User: How can an antibody hold on to a surface where greasy side chains lie among charges of both signs, spread over helix, strand and loop? That is the problem posed by a DUF6894 domain-containing protein from Bradyrhizobium.

The target sequence is: MRTYYFDTKDGVPVRDRIGLEFASAAAAITHSKQMASKIRRENPSGDVDRHVVVIDESGKEIHREAIYPA

The starting antibody Fv is: VH: EVQLVESGGVLVKPGGSLKLSCAASGFTFSDYIMSWVRQTPEKRLEWVATIVQDGNNKYYTDDVKGRFTVSRDNARNNLFLQMSHLRSEDTGIYYCSRPDTITGKDFWGRGTTLTVSS VL: DIQMTQSPTSLSVSVGETVTITCRISENNGFRSAWYQQKEGKSPQLLVYAADYLDDGVPSRFSGSGSGTQYSLKINSLQSEDFGNYYCQHWKSGRATFGGGTKVEIK

In silico complex, binder last:
Amino acid sequence: MRTYYFDTKDGVPVRDRIGLEFASAAAAITHSKQMASKIRRENPSGDVDRHVVVIDESGKEIHREAIYPA
Amino acid sequence: EVQLVESGGVLVKPGGSLKLSCAASGFTFSDYIMSWVRQTPEKRLEWVATIVQDGNNKYYTDDVKGRFTVSRDNARNNLFLQMSHLRSEDTGIYYCSRPDTITGKDFWGRGTTLTVSS
Amino acid sequence: DIQMTQSPTSLSVSVGETVTITCRISENNGFRSAWYQQKEGKSPQLLVYAADYLDDGVPSRFSGSGSGTQYSLKINSLQSEDFGNYYCQHWKSGRATFGGGTKVEIK
């Protein structure tokens, strides 16, 4: 189990205050897709550059999930 | 509007078992992590458990590991805390909480009171 | 294994005074720190998150500050509705820790 953070980025990052443990990076990436879907449902239109950014416990960005796919 | 309503808190003897419930409404329940926080008679706040959206990850404070199980029913918008081997130090008000990882905003229920006493 | 030490344990103050409550965290990760207020008979309510962001509807007389391992909540010109208990809080890896609390009593 390793900790991952799920920041939101649209120019100024909003940092994840909780952090969650997952068995793999793939599981964390799946979680980021669920978050992006939630944000899109709550804000049906927005900046196409807005992402959920997956960060591992070393601070390395490992994935970006677009909130508004093209 | 967001509502969280806890229930099931009663007087229980030490060693007993009990299941707490939290009914959620006013939001898409399956989109949110959920947690339980208790408040002791001394007014200390103690985090108890967290469960992720799909229920596949669960986290517990060390004091309750092996005794408490958090679960959720996303079809019925319910959060649960199954408790066993209850001790007097488990006495308190149990709050259902919806923390938000994006904004830091949370919602808390009104709590349900558990008393563990002979 | 987060340790949180909150001080003072209690304050007795008059309306209009400025108060500061301090929390020390055993780990340098203060962007995950928050402050909660609990009024008598009510559930806790978030005041400050990410060290210094006010939650919606929180009066501007409240402010958070700090970095590293030390964080503070400041109440400027305390009002009668501000009495109650205050808690610092920190998340790590799906787990939360609360400070021991500060009771603020109106003199």
């Amino acid at each position: 189990m390793r900790t991952y953070y799920f920041d939101t980025k649209d120019g100024v990052p909003v940092r994840d205050r909780i952090g969650l443990e997952f068995a793999s990076a793939a599981a964390a990436i799946t979680h980021s897709k669920q978050m992006a879907s939630k944000i899109r449902r709550e804000n049906p239109s927005g900046d196409v550059d807005r992402h959920v950014v997956v960060i591992d416990e070393s601070g390395k960005e490992i994935h970006r999930e677009a909130i508004y796919p093209a | 509007e967001v509502q969280l309503v806890e229930s099931g808190g009663v007087l229980v003897k030490p060693g007993g078992s009990l299941k707490l419930s939290c009914a959620a409404s006013g939001f898409t329940f399956s989109d949110y992590i959920m947690s339980w926080v208790r408040q002791t008679p001394e007014k200390r706040l103690e985090w108890v458990a967290t469960i992720v959206q799909d229920g596949n990850n669960k986290y517990y404070t060390d004091d309750v590991k092996g005794r408490f199980t958090v679960s959720r029913d996303n079809a019925r918008n319910n959060l649960f805390l199954q408790m066993s081997h209850l001790r007097s130090e488990d006495t308190g008000i149990y709050y259902c909480s919806r923390p938000d990882t994006i904004t830091g905003k949370d919602f808390w229920g009104r709590g349900t009171t558990l008393t563990v006493s002979s | 294994d987060i340790q949180m030490t909150q001080s003072p344990t209690s304050l007795s103050v008059s309306v209009g005074e400025t108060v500061t409550i301090t929390c020390r965290i055993s780990e340098n990760n203060g962007f995950r720190s928050a402050w909660y207020q609990q009024k008598e008979g009510k559930s806790p309510q978030l005041l400050v998150y990410a060290a210094d962001y006010l939650d919606d509807g929180v009066p501007s007389r409240f402010s958070g500050s700090g970095s590293g391992t030390q964080y503070s909540l400041k109440i400027n010109s305390l009002q009668s509705e501000d009495f109650g208990n205050y808690y610092c809080q920190h998340w790590k890896s799906g787990r939360a820790t609360f400070g021991g609390g500060t009771k603020v009593e109106i003199k």

Reply: It has to bury nonpolar surface while leaving polar groups with partners, because stripping their water costs energy. All structures and binding effects here are computed, not measured. Residues are numbered sequentially along each chain, not by an antibody scheme, and binder residues are marked VH or VL. The starting design, which is the best design so far, has no reliably predicted position on the target.

User: What does VH Y59M, in CDR-H2, do?

Reply: Predicted affinity stays about the same. Methionine replaces an aromatic ring and its hydroxyl with a flexible, nonpolar chain. Neither version docks convincingly, so no contacts can be compared, and the mutation is not kept.

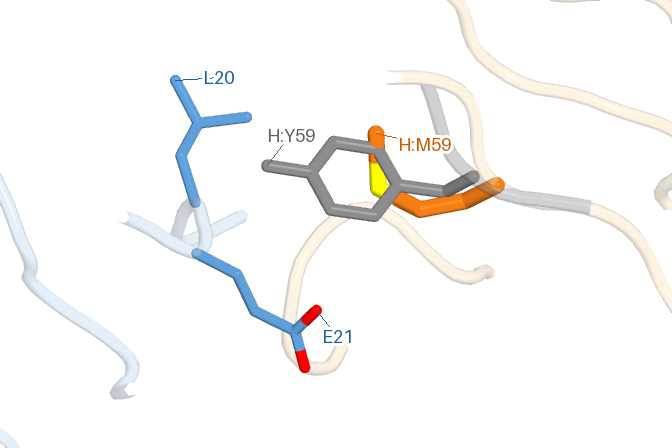
VH Y59M with target L20 and E21, showing the old side chain in gray, the new one in orange and target residues in blue. Only one of the repeated predictions is pictured each time, with dashes for its possible hydrogen bonds; the discussion ignores those that don't recur across predictions.

User: And VH I102L, in CDR-H3?

Reply: This makes no real difference to predicted binding. Leucine is as large and greasy as isoleucine, with its branch one carbon farther from the backbone. The binder's placement remains uncertain, and isoleucine stays.

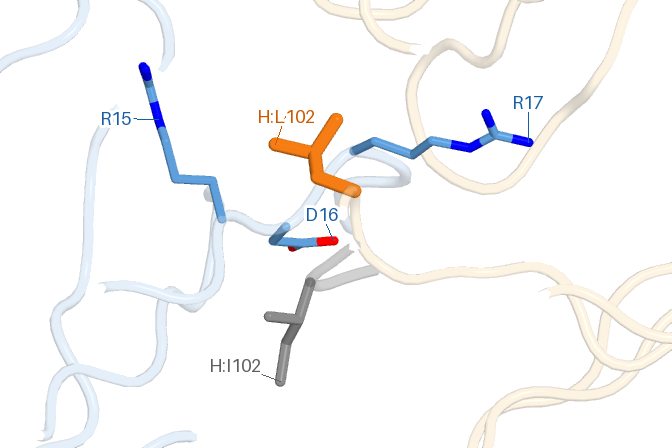
VH I102L with target R15, D16 and R17, the old binder overlaid on the new pose.

User: What about VL S93A, in CDR-L3?

Reply: Predicted affinity holds steady. Alanine removes a hydroxyl that could form hydrogen bonds, but without a dependable model of the complex, there is no telling whether it has a partner. Serine is retained.

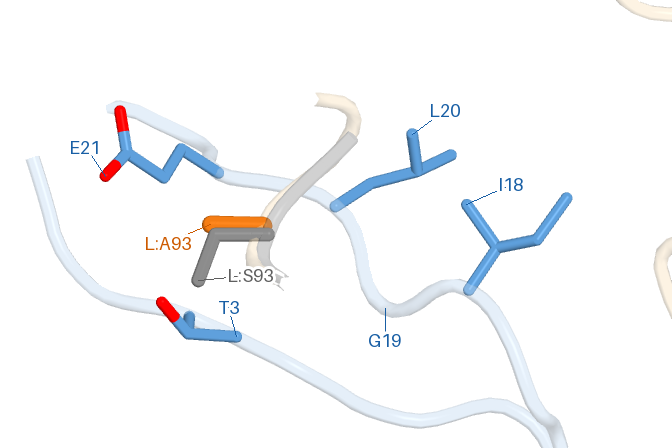
VL S93A with target T3, I18, G19, L20 and E21.

User: How does VL R32M, in CDR-L1, fare?

Reply: It is predicted neither to boost nor to diminish binding. The side chain stays long and flexible but loses its positive charge. The docking is unresolved either way, and the starting design stands.

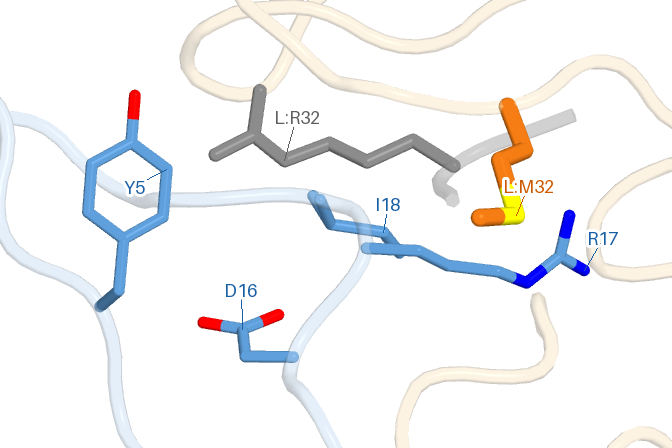
VL R32M with target Y5, D16, R17 and I18.

User: What happens with VH T101P, in CDR-H3?

Reply: Predicted binding is essentially unchanged. Proline restricts the backbone and removes both threonine's hydroxyl and the backbone NH. Stiffening a loop can help if it fixes a useful shape, but no trustworthy pose emerges, and the variant is set aside.

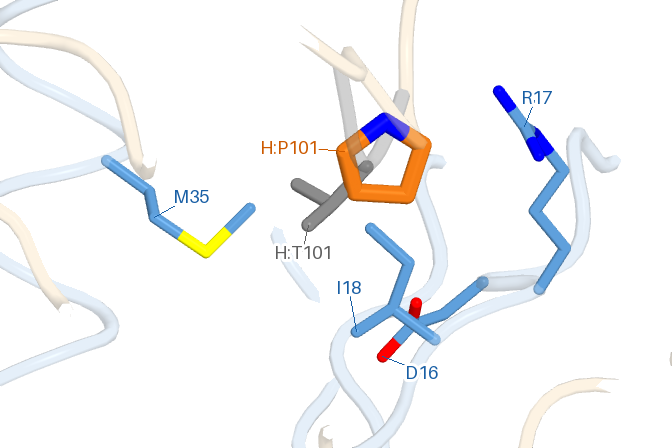
VH T101P with target D16, R17, I18 and M35.

User: What does VH Y59W do in CDR-H2?

Reply: Predicted affinity decreases. Tryptophan keeps the aromatic character but is bulkier than tyrosine or methionine. It may be harder to accommodate, though that is only an inference, since neither design has a clear placement. Tyrosine stays.

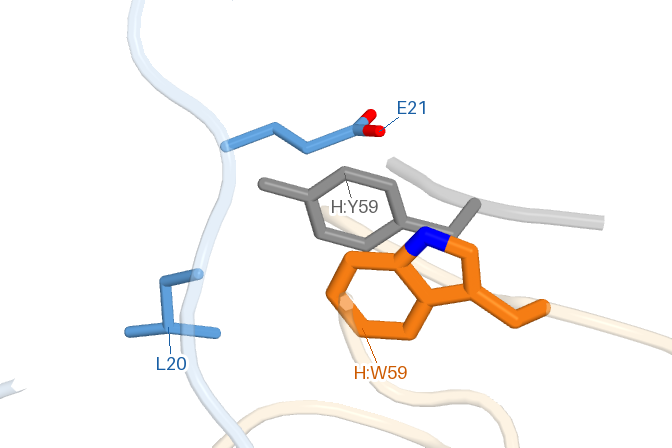
VH Y59W with target L20 and E21.

User: Suppose VH N57Q, in CDR-H2, is combined with VL S93A?

Reply: The pair leaves predicted affinity about where it is. Glutamine carries the same amide as asparagine on a chain one carbon longer, and the alanine is neutral on its own. The complex is still poorly defined, and neither mutation is adopted.

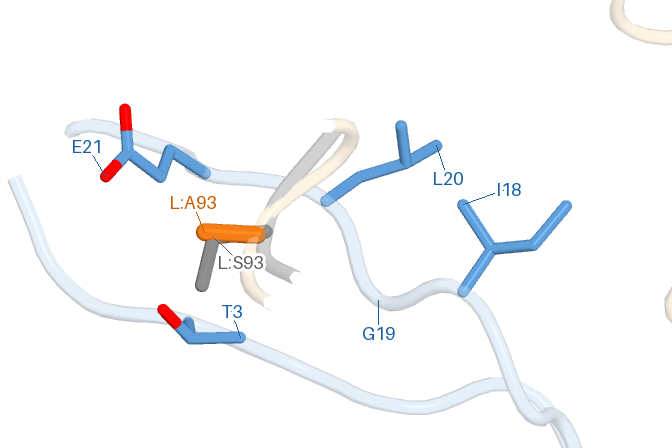
VL S93A in the double variant, with target T3, I18, G19, L20 and E21.

User: What about VH I33P, in CDR-H1?

Reply: This is predicted to diminish binding. Proline takes away a branched hydrophobic side chain and constrains the backbone. Either change could be responsible, and there are no reliable contacts to distinguish them. Isoleucine remains.

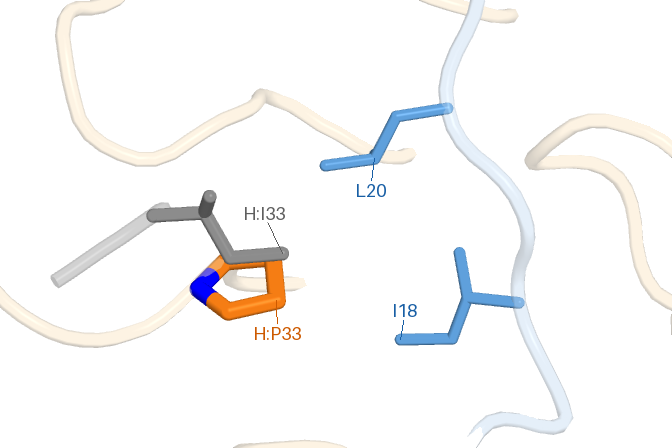
VH I33P with target I18 and L20.

User: And VH I102L together with the framework mutation VL Y49H?

Reply: Predicted affinity hardly moves. The leucine has little effect alone, and adding histidine, a smaller and more polar ring than tyrosine, does not alter that. With the binding mode still unsettled, both are dropped.

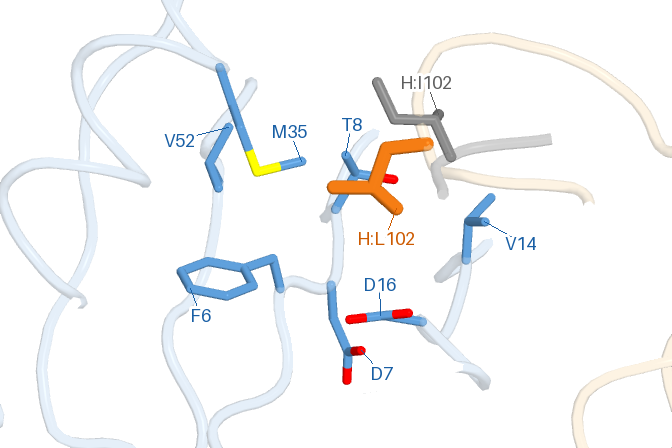
VH I102L in the double variant, with target F6, D7, T8, V14, D16, M35 and V52.

User: What comes of VH D31E, in CDR-H1?

Reply: There is no appreciable change in predicted binding. Glutamate keeps the negative charge and extends its reach, but neither acid can be assigned a target partner with confidence. Aspartate is kept.

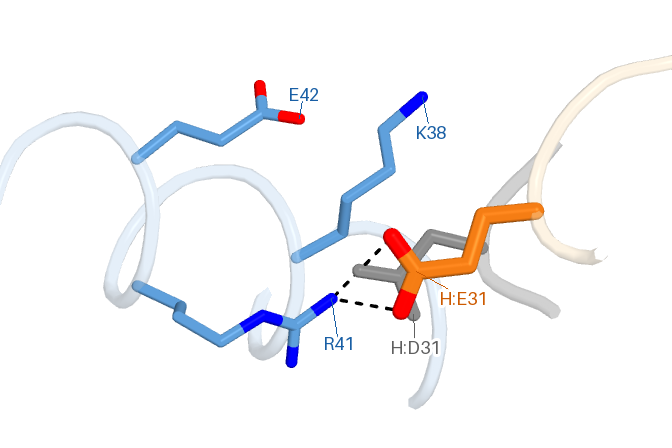
VH D31E with target K38, R41 and E42.

User: How does VH Y59T, in CDR-H2, compare?

Reply: Here predicted affinity decreases. Threonine is short and branches next to the backbone. Since methionine is tolerated while threonine and tryptophan are not, the position may prefer a fairly long side chain of moderate bulk. No dependable structure backs that inference, and tyrosine stays.

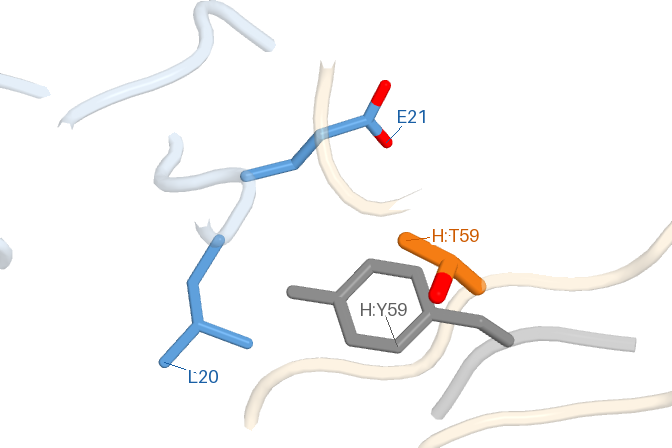
VH Y59T with target L20 and E21.

User: What does VL F31S do, in CDR-L1?

Reply: Predicted binding stays level. Exchanging a large hydrophobic ring for a small polar group is a substantial chemical change, yet the binder has no settled position with either. The variant goes no further.

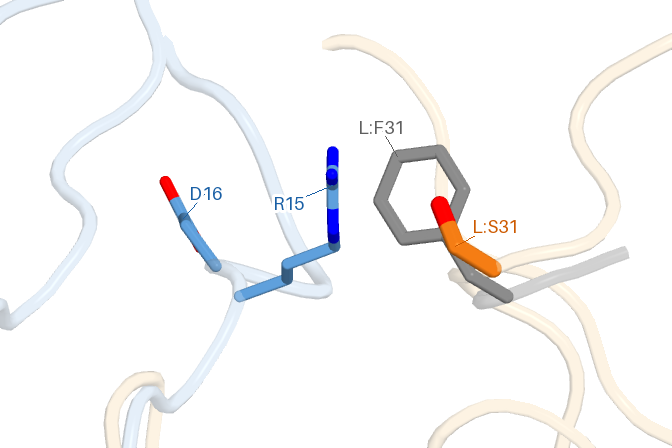
VL F31S with target R15 and D16.

User: What about VH D31Y in CDR-H1 with VH Q53N in CDR-H2?

Reply: Together they leave predicted affinity much the same. One trades a negative charge for an aromatic ring, and the other shortens an amide side chain. Their separate effects are unknown, the docking remains doubtful, and neither is kept.

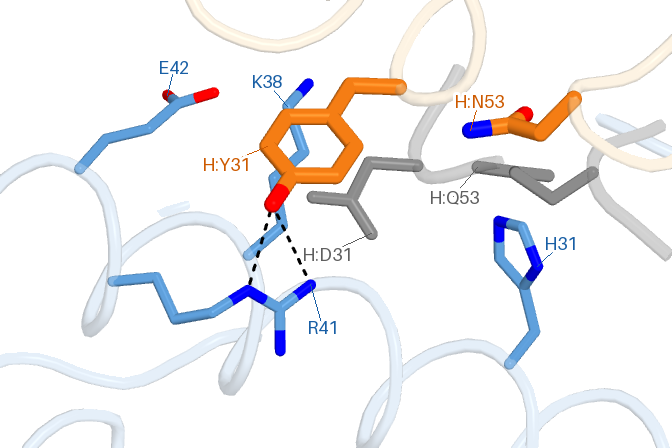
VH D31Y and VH Q53N with target H31, K38, R41 and E42.

User: And VL R32P, in CDR-L1?

Reply: The predicted effect on binding is negligible, as with methionine at this position. Proline removes the charge and most of the side chain's reach, and again no credible pose results. The starting design is still the best design so far.

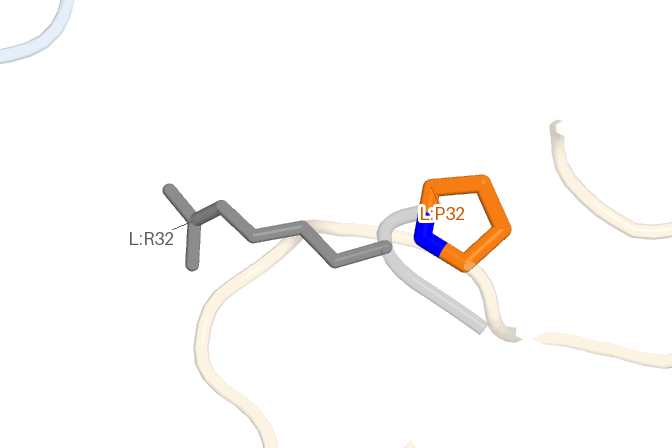
VL R32P with the old binder overlaid on the new pose and no target residue close enough to be drawn.

User: What does VH V52I, in CDR-H2, do?

Reply: Predicted affinity increases sharply. The valine design has no reliable placement, whereas this variant takes up a defined position, with VH I52 resting against target L20 on a strand. Isoleucine keeps valine's branching and adds one carbon. That extra reach plausibly lets the two nonpolar side chains fit closely and exclude water, though one contact may not explain so large a change. This variant becomes the best design so far.

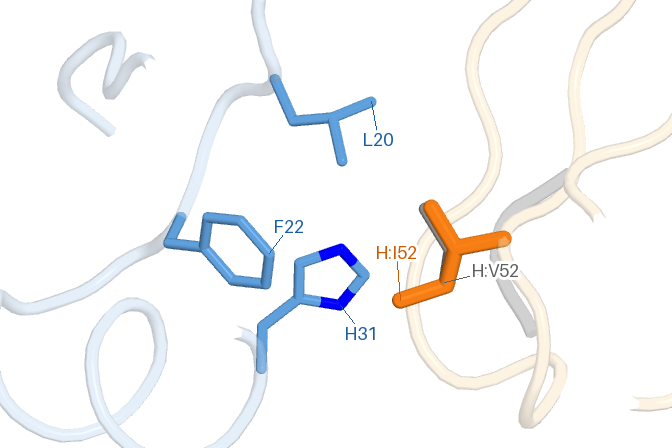
VH V52I with target L20, F22 and H31.

User: On that background, what about VH T101Y, in CDR-H3?

Reply: It is predicted to boost binding. Threonine lies against target I18 in a loop. Tyrosine reaches target L20 on the strand and M35 on the helix, and forms a hydrogen bond with target H31, also on the helix. Meanwhile, VH I33 loses its contact with target L20.

The likely advantage is that tyrosine offers a broad ring to the greasy residues and a polar tip to the histidine. Neither threonine nor proline has that reach, although proline's neutral result comes from the starting background. The mutation joins VH V52I in the best design so far.

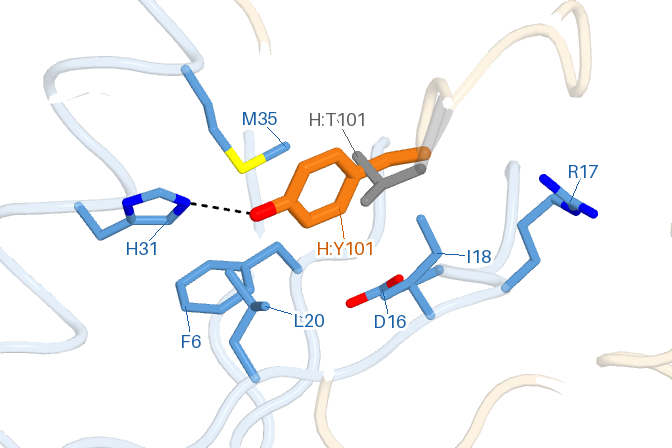
VH T101Y with target F6, D16, R17, I18, L20, H31 and M35.

User: What happens with VH Q53E in CDR-H2 plus VL D55E in CDR-L2?

Reply: Predicted affinity increases. VH Q53 only grazes target H31 and Q34, and the glutamate just brushes H31. VL position 55 makes no persistent contact with the target as either acid. Elsewhere, VH D100 gains a hydrogen bond to target R17 that involves the backbone.

The mutated residues' own contacts do not explain the gain. Added negative charge might suit a site with several basic residues, or the loops might settle differently, but neither mutation can be credited separately. Both are carried into the best design so far.

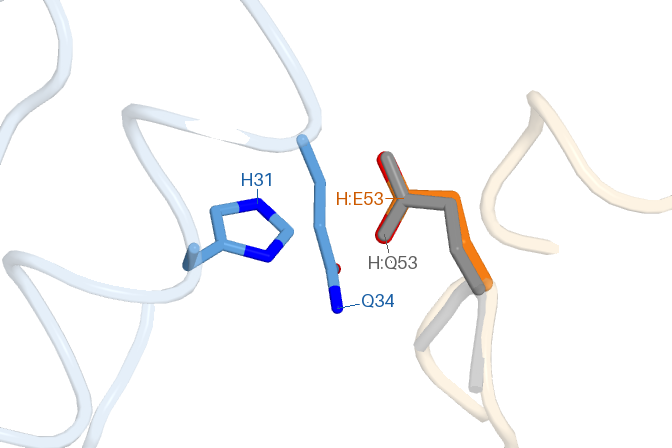
VH Q53E with target H31 and Q34.

User: And VH I33V, in CDR-H1?

Reply: This is predicted to diminish binding greatly. Isoleucine sits against target I18, while valine, one carbon shorter, keeps no lasting contact with the target. VH E53 gains a hydrogen bond to target H31 and VH Y101 gains packing against it, but these do not make up the loss. The position seems to need isoleucine's full nonpolar reach, which would also fit the decrease with proline. The mutation is not kept.

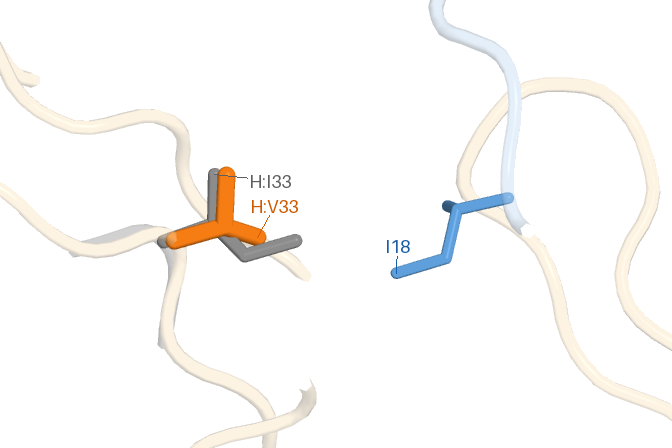
VH I33V with target I18.

User: Which design is best overall?

Reply: It is the one carrying VH V52I, VH Q53E, VH T101Y and VL D55E. Its predicted affinity is far higher than that of the starting design, and its interface is modelled with confidence.

Its sequence is: VH: EVQLVESGGVLVKPGGSLKLSCAASGFTFSDYIMSWVRQTPEKRLEWVATIIEDGNNKYYTDDVKGRFTVSRDNARNNLFLQMSHLRSEDTGIYYCSRPDYITGKDFWGRGTTLTVSS VL: DIQMTQSPTSLSVSVGETVTITCRISENNGFRSAWYQQKEGKSPQLLVYAADYLEDGVPSRFSGSGSGTQYSLKINSLQSEDFGNYYCQHWKSGRATFGGGTKVEIK

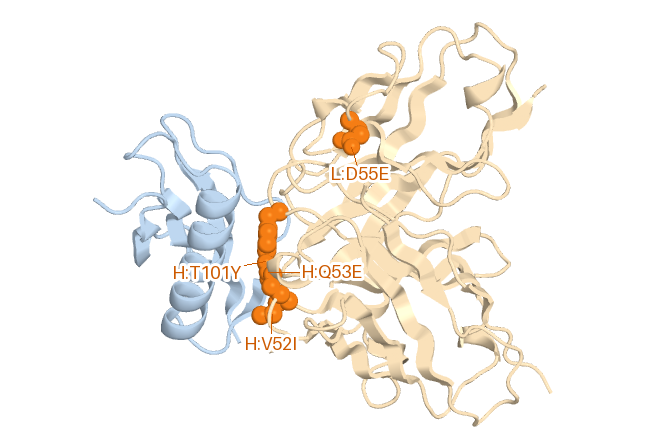
The whole final complex, with the target in pale blue, the binder in pale orange and side chains that differ from the start as orange spheres.

User: What does this target want from a binder?

Reply: Above all, the predictions favor close nonpolar packing on target I18, L20, F22 and M35. In the best design, VH I52 covers L20 and F22, while VH I33, VH P99 and VL W91 meet I18. VH Y101 spans I18, L20 and M35 and hydrogen bonds to H31. The best-supported choices are isoleucine at VH 33 and 52 and tyrosine at VH 101. Tyrosine also suits VH 59, where it lies against target L20 and E21 and bonds to the E21 backbone.

Around that core, the model favors polar partners. VH Y101, VL S93 and VL G94 pair backbone to backbone with target R17, I18 and G19, respectively. VH D31 forms a salt bridge with target R41, and VL R95 forms one with target E21. VH Y32 and VH D54 hydrogen bond to target E42 and Q34. Not every charge is well matched, since VH D31 is also near target E42 and VL R32 is near target R15. The neutral results at such positions come from designs with no settled pose, so they do not show that these residues are dispensable.

The predictions argue against valine or proline at VH 33, valine at VH 52, and tryptophan or threonine at VH 59. They favor hydrophobic side chains long enough to reach the target's greasy patch, where a single carbon can make a large difference to predicted affinity.